Interviewer: A phenylalanine on one of the target's helices lies among the nonpolar side chains of this site. The target is a DUF2442 domain-containing protein from Streptomycetaceae, and the binder is an 85-residue minibinder.

Target sequence: MSTAFDLDVWVREARRTPFPFTLSGVLFELPPAGELDKELLKKVNLDAPSATDIETLLKAGLGEQWPRFDEIPVPLAALGELFRQWQKHEGTPLGESPASTDS

Starting binder: SPRELKRLEQFVAIQGFKFIVRLFARMGIEAVIKLFDHILRRASRDNLIAFRQALKELLRETRDRELRRVLRRNIRRAKRKIAAS

Predicted structure:
């Protein structure tokens, strides 16, 4: 089924595909990373990202799920790997965003 | 151990930098350039090491010619600043 690639459809669908994961048998769901409010970037340390900053971003993404997630001890390595998998799930190659395409 | 903790903190920083760059890239190449100048001006040596590694990893995923050029330039800038510190 090779047809013309429809960029508008891909952008719409990619940005709406949540990232599911499990931790200690509990199912959690994060929105695509690209759907996060860019105002969150004002709350993280851009030149020294730490576990605290990763948690700030996860808290924003998990929303009402955060208290349940926060109760489960997460090793630092696992926290980093979760973040790595979250950004990979978006499926958008770096530099192909609609904003970067116009420049 | 303290060494193991530092290694894990570096791993976390690498993932954080990759995430931040991806978000800035969605705002355009100019936003990325300003971000890199800010990081190079302010980051500690350990964070510059993580930053350089993050950019190297992102370069493997990047197809856009101009963004690749910006990534390569700033990998070199970070290397020079790490060596000078």
């Amino acid at each position: 089924m090779s047809t013309a690639f429809d960029l508008d459809v891909w952008v719409r669908e990619a940005r709406r595909t949540p990232f599911p994961f499990t931790l200690s048998g509990v199912l959690f769901e994060l929105p695509p990373a690209g759907e996060l409010d860019k105002e969150l970037l004002k709350k993280v340390n851009l030149d020294a990202p730490s576990a605290t900053d990763i948690e700030t971003l996860l808290k924003a993404g998990l929303g009402e799920q955060w208290p349940r997630f926060d109760e489960i001890p997460v090793p630092l390595a696992a926290l980093g790997e979760l973040f790595r998998q979250w950004q990979k799930h978006e499926g958008t190659p770096l530099g192909e965003s609609p904003a970067s395409t116009d420049s | 151990s303290p060494r193991e903790l530092k290694r894990l903190e570096q791993f976390v920083a690498i993932q954080g930098f990759k995430f931040i760059v991806r978000l800035f890239a969605r705002m355009g190449i100019e936003a990325v350039i300003k971000l890199f100048d800010h990081i190079l001006r302010r980051a500690s040596r350990d964070n510059l090491i993580a930053f350089r590694q993050a950019l190297k990893e992102l370069l493997r995923e990047t197809r856009d010619r101009e963004l690749r050029r910006v990534l390569r330039r700033n990998i070199r800038r970070a290397k020079r600043k790490i060596a000078a510190s």

How do they meet?

Designer: That residue is the target's Phe83. The binder's first helix lies across it, reaching the target's neighboring helices and its loop from Val44 to Ser50. The structures and binding effects described here may be plausible, but they are computed, not measured. Each design is compared with the reference, the best design so far.

Interviewer: What happens with F11I/H38K?

Designer: Binder Phe11, in the first helix, rests against target Gly80 and Glu81, while His38, in the second, grazes target Leu46 and Asp47. Predicted binding is weaker, so the reference stays. Ile11 has no lasting contact, and Lys38 only brushes Leu46. Losing the ring is the likelier cause, though the edits are not separated.

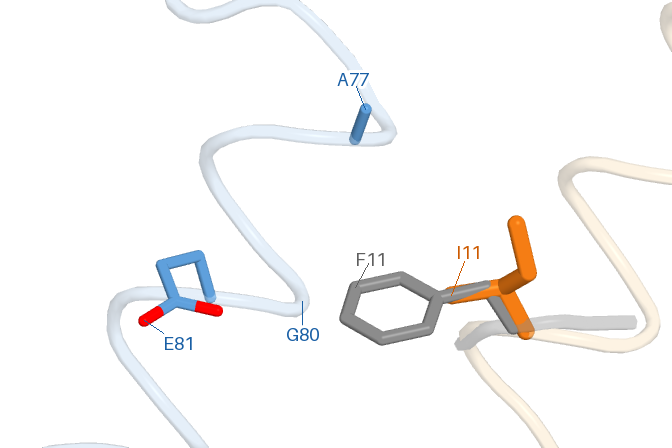
F11I, with the old side chain gray, the new one orange, and target Ala77, Gly80 and Glu81 blue. In every panel, a dashed line is a polar contact in that particular model; the discussion ignores those that don't recur across predictions.

Interviewer: And H38Y/E61V?

Designer: Like His38, binder Glu61 is peripheral, skimming target Pro93 and Leu94 from the third helix. The modelled interaction is about the same, and neither edit is kept. Tyr38 settles against target Leu46 and Asp47, and binder Gln15 gains a hydrogen bond to target Gln87, but binder Ile39 loses Asp47. The gains and loss may cancel.

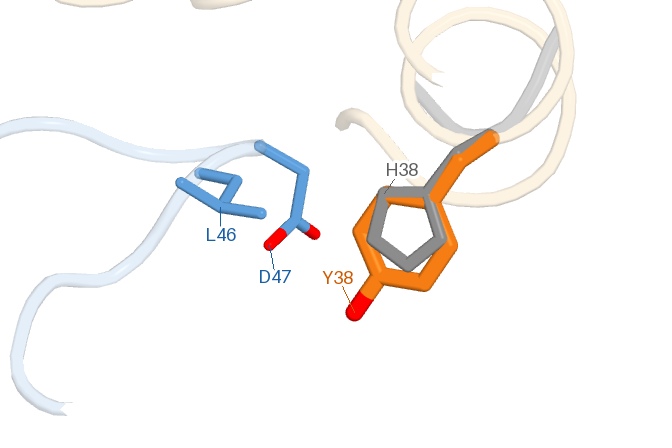
H38Y beside target Leu46 and Asp47.

Interviewer: What does G16K do?

Designer: Gly16, in the binder's first helix, lightly touches target Pro49 and Phe83. Lysine is predicted to destabilize the complex greatly and is dropped. No reliable bound arrangement emerges, so I can only infer that a long, charged side chain suits these nonpolar neighbors poorly.

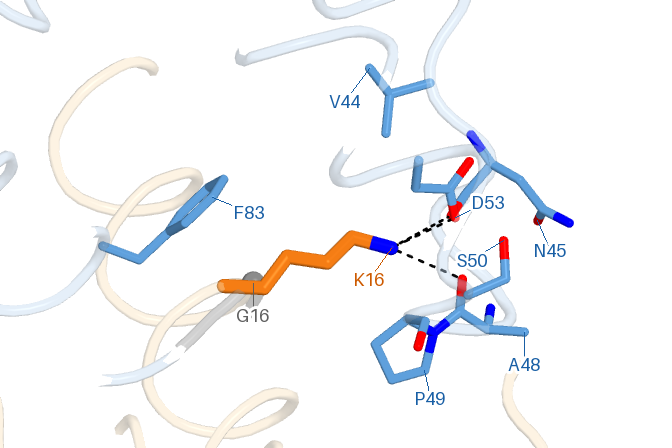
G16K with target residues including Pro49, Asp53 and Phe83.

Interviewer: And the opposite charge, G16D?

Designer: It replaces the same glycine near target Pro49 and Phe83. Predicted binding is again far weaker, and glycine stays. The binder cannot be placed with confidence. Either charge would probably pay heavily for shedding water here.

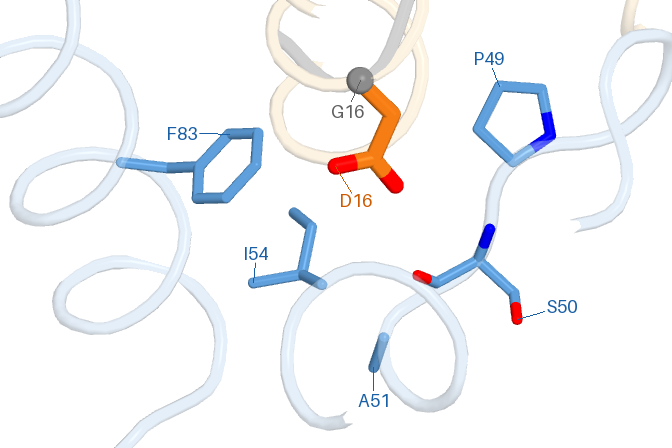
G16D laid onto the earlier design's pose, near target Pro49, Ile54 and Phe83.

Interviewer: How does V12R/E61I fare?

Designer: Binder Val12, in the first helix, nestles among target Ser50, Ala51, Ile54 and Leu76, while binder Glu61 just reaches target Pro93 and Leu94. The modelled interaction gets much weaker, and both edits are discarded. There is no dependable pose. I suspect arginine, which brings bulk and charge into a largely nonpolar pocket, but this pair cannot establish that.

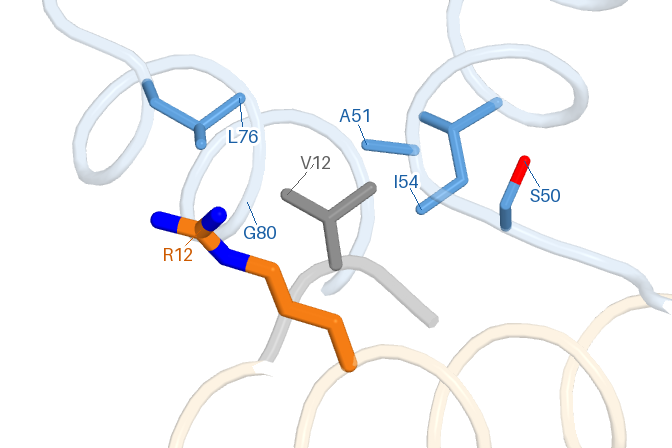
V12R among target Ser50, Ala51, Ile54 and Leu76.

Interviewer: What about F11A?

Designer: This removes the binder's ring from target Gly80 and Glu81. It is predicted to destabilize the complex, so Phe11 remains. Ala11 holds no steady contact, and a new hydrogen bond from binder Gln15 to target Gln87 does not compensate. Glycine leaves a flat patch on a helix, which phenylalanine probably covers better than alanine or isoleucine.

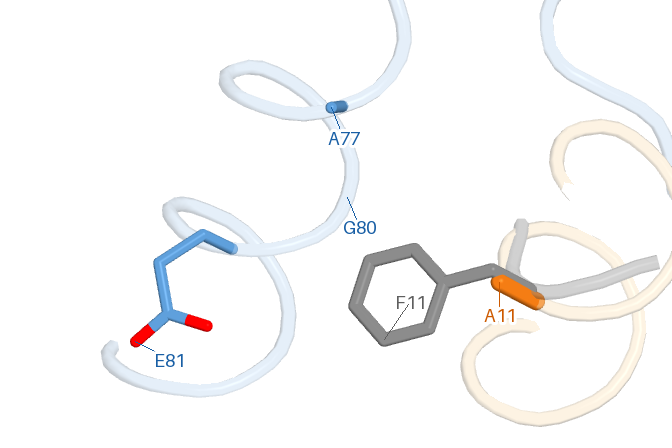
F11A opposite target Ala77, Gly80 and Glu81.

Interviewer: What comes of Q15F?

Designer: Gln15, in the binder's first helix, lies against target Arg84. Predicted binding is far weaker, and the reference is unchanged. With no trustworthy pose, contacts cannot explain it. A rigid ring may crowd a spot that accommodates a flexible, polar amide.

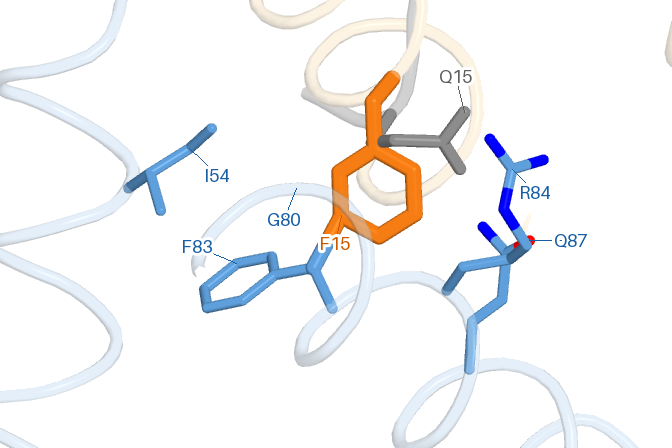
Q15F near target Phe83, Arg84 and Gln87.

Interviewer: And L5R/F17L?

Designer: Both sit in the binder's first helix. Leu5 grazes target Leu76, and Phe17 covers target Asp47 and Pro49. The pair is predicted to destabilize the complex severely and is set aside. The binder's placement becomes uncertain. Aromatic rings often stack well on proline, so losing Phe17 may matter, but the arginine could also be responsible.

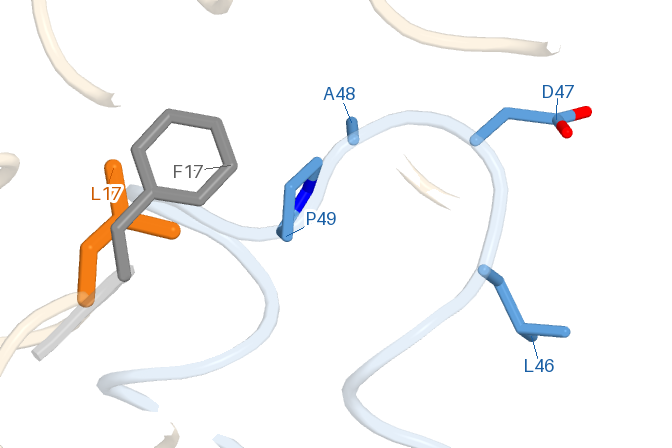
F17L beside target Leu46, Asp47, Ala48 and Pro49.

Interviewer: What does V12I do?

Designer: It adds a carbon to the binder valine enclosed by target Ser50, Ala51, Ile54 and Leu76. Predicted binding is stronger, and this design becomes the reference. Ile12 keeps the same partners, and binder Gln15 now also meets target Phe83. Isoleucine probably fills the pocket more fully, without arginine's length or charge.

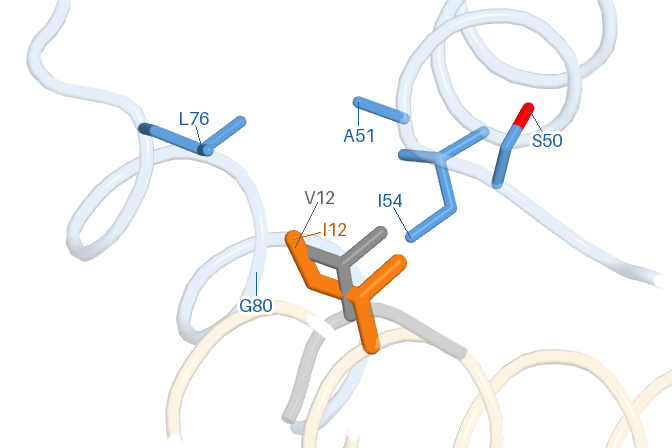
V12I among target Ser50, Ala51, Ile54 and Leu76.

Interviewer: How about F11W/A13W?

Designer: In this reference, binder Phe11 contacts target Gly80, Glu81 and Arg84, and Ala13, on the same binder helix, skims target Pro49. The modelled interaction gets far weaker, so neither edit survives. No convincing complex forms. Either tryptophan might be too bulky, so position 11's tolerance for a larger ring remains open.

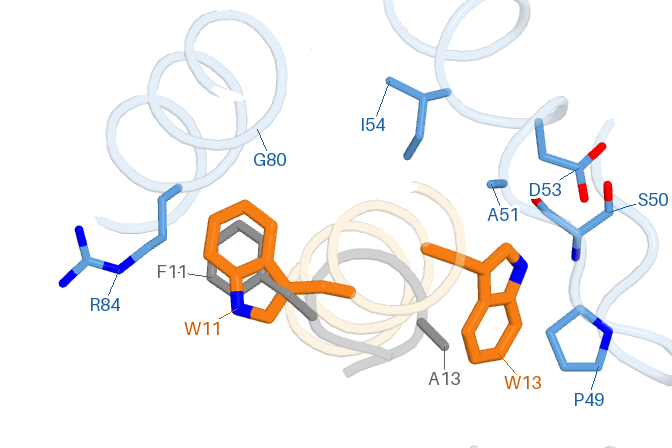
F11W/A13W with target residues including Pro49, Gly80 and Arg84.

Interviewer: What happens with F19S?

Designer: Binder Phe19, in the first helix, contacts target Ala33, Leu36, Leu57, Phe83 and Gln87, with a backbone hydrogen bond to Gln87. Serine is predicted to destabilize the complex greatly, and phenylalanine stays. The pose is unreliable, but a small, polar side chain presumably leaves this hydrophobic hollow unfilled.

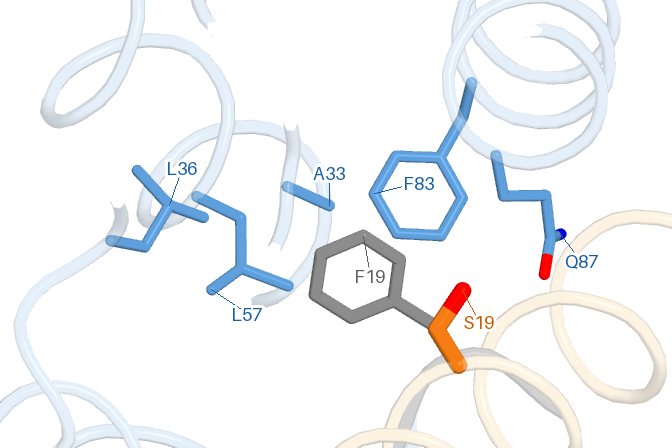
F19S laid onto the earlier design's pose, near target Leu36, Leu57, Phe83 and Gln87.

Interviewer: And K18Q/N47D?

Designer: Binder Lys18, in the first helix, brushes target Gln87, and Asn47, in the third, rests on target Ala48. Predicted binding is much weaker, and the pair is dropped. There is no clear pose to inspect. Both edits make the binder more negative, perhaps unfavorably near target Asp47, but neither can be singled out.

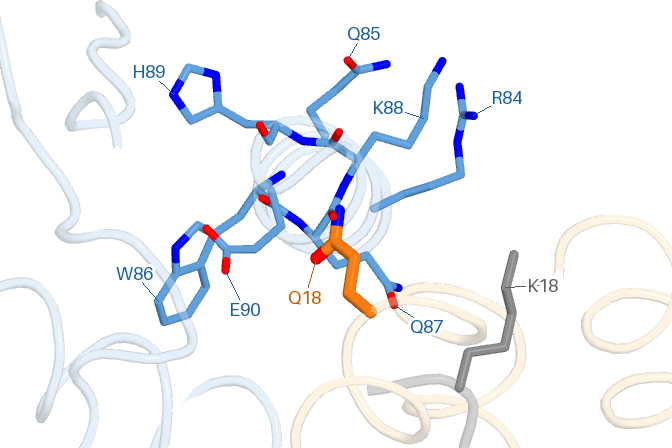
K18Q laid onto the earlier design's pose, near target Arg84, Gln87 and Lys88.

Interviewer: What about R22K?

Designer: Arg22, in the binder's first helix, leans on target Leu94. Predicted binding is essentially unchanged, so the reference keeps arginine. Lys22 retains that contact and hydrogen bonds to target Gln87, including its backbone, while binder Gln15 and Phe19 lose backbone hydrogen bonds to that residue. It looks like an even trade.

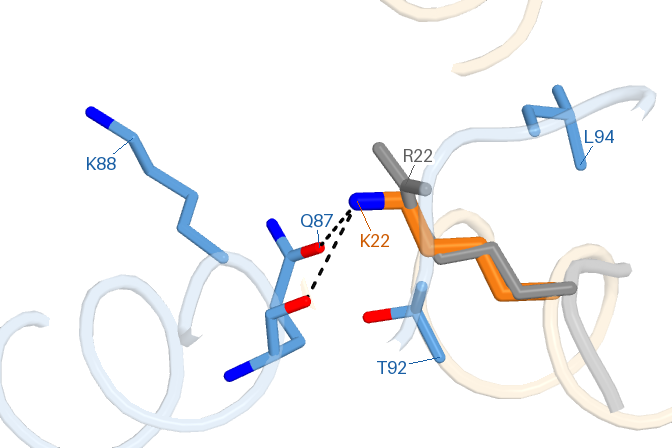
R22K beside target Gln87, Thr92 and Leu94.

Interviewer: How does G16M/L23Q fare?

Designer: Binder Gly16 has only its faint contact with target Pro49 and Phe83, and Leu23, farther along that binder helix, meets target Leu41. The pair is predicted to stabilize the complex, and both edits join V12I in the reference. Met16 reaches target Pro49, Asp53, Ile54, Leu57 and Phe83, while Gln23 keeps Leu41. Binder Ala43 gains contact with target Asp47, and binder Phe19 loses target Leu36. Flexible, uncharged methionine plausibly fills a space unsuited to lysine or aspartate, although its contribution is not isolated from Gln23's.

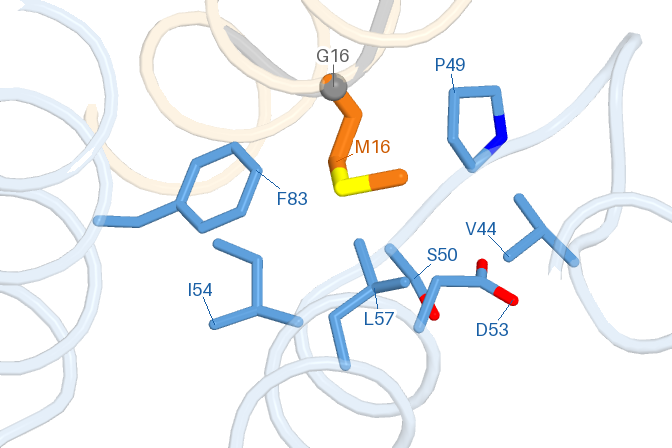
G16M among target Pro49, Asp53, Ile54, Leu57 and Phe83.

Interviewer: What does M16Q/R63N do?

Designer: Binder Met16 occupies that pocket beside target Phe83, while Arg63, in a binder loop, has no steady partner in this reference. The modelled interaction gets far weaker, and both edits are rejected. Gln16 still touches target Pro49, Ile54 and Phe83 and hydrogen bonds to Ser50's backbone, but loses Asp53 and Leu57. Asn63 makes no lasting contact.

Binder Ile12 also loses target Ser50 and Ala51, and binder Ile20 loses target Val44. New contacts from binder Phe19 to target Leu36 and binder His38 to target Asp47 do not make up the difference. Burying a polar amide seems the likelier problem, consistent with the charged variants, though R63N may contribute.

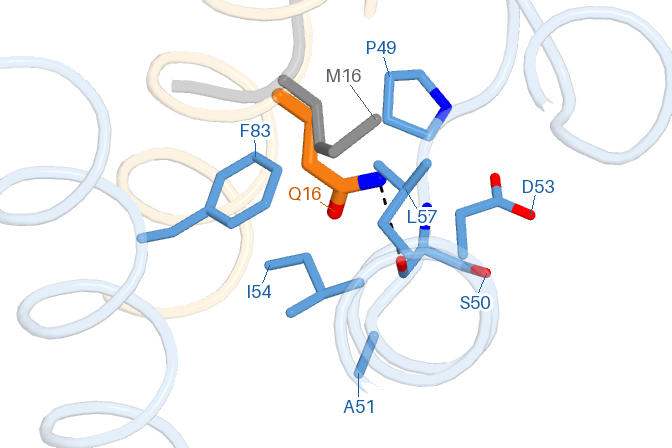
M16Q among target Pro49, Ser50, Ile54 and Phe83.

Interviewer: And E61V by itself?

Designer: Binder Glu61 skims target Pro93 and Leu94. The modelled interaction stays about the same, and the edit is not kept. Val61 only grazes Leu94, suggesting that this position contributes little.

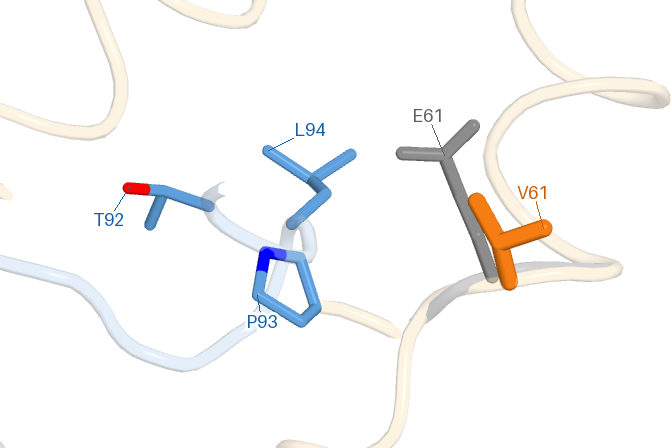
E61V near target Thr92, Pro93 and Leu94.

Interviewer: Which design is best overall?

Designer: The one carrying V12I/G16M/L23Q. Its predicted binding is far stronger than the starting design's, and its interface is modelled with confidence.

Its sequence is: SPRELKRLEQFIAIQMFKFIVRQFARMGIEAVIKLFDHILRRASRDNLIAFRQALKELLRETRDRELRRVLRRNIRRAKRKIAAS

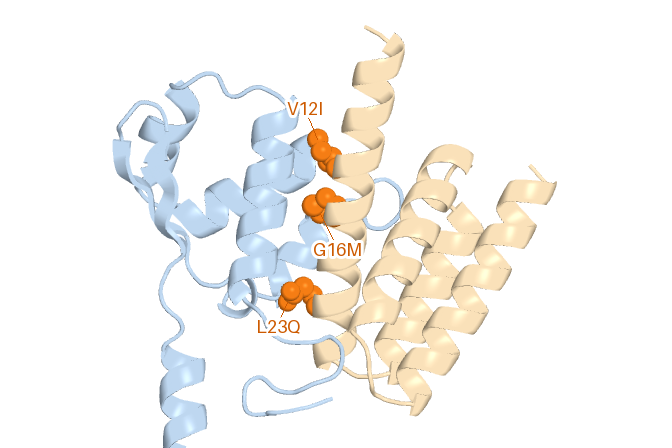
The whole final complex, with the target pale blue, the binder pale orange, and side chains that differ from the start as orange spheres.

Interviewer: What does this target want from a binder?

Designer: The predictions favor a helix presenting closely fitted nonpolar side chains to the surface around target Ile54, Leu57 and Phe83. On the binder, that means isoleucine at 12, a flexible hydrophobic residue such as methionine at 16, and phenylalanine at 11 and 19. They also favor keeping glutamine at 15 and, less certainly, Phe17 against target Pro49. Binder Ile20 and Phe24 cover target Leu46, though no edit tests them.

There appears to be more freedom at binder positions 22, 23 and 61, and extra hydrogen bonds alone do not promise stronger predicted binding. The predictions argue against charge at 12, charged or polar side chains at 16, shrinking the rings at 11 or 19, phenylalanine at 15, and paired tryptophans at 11 and 13.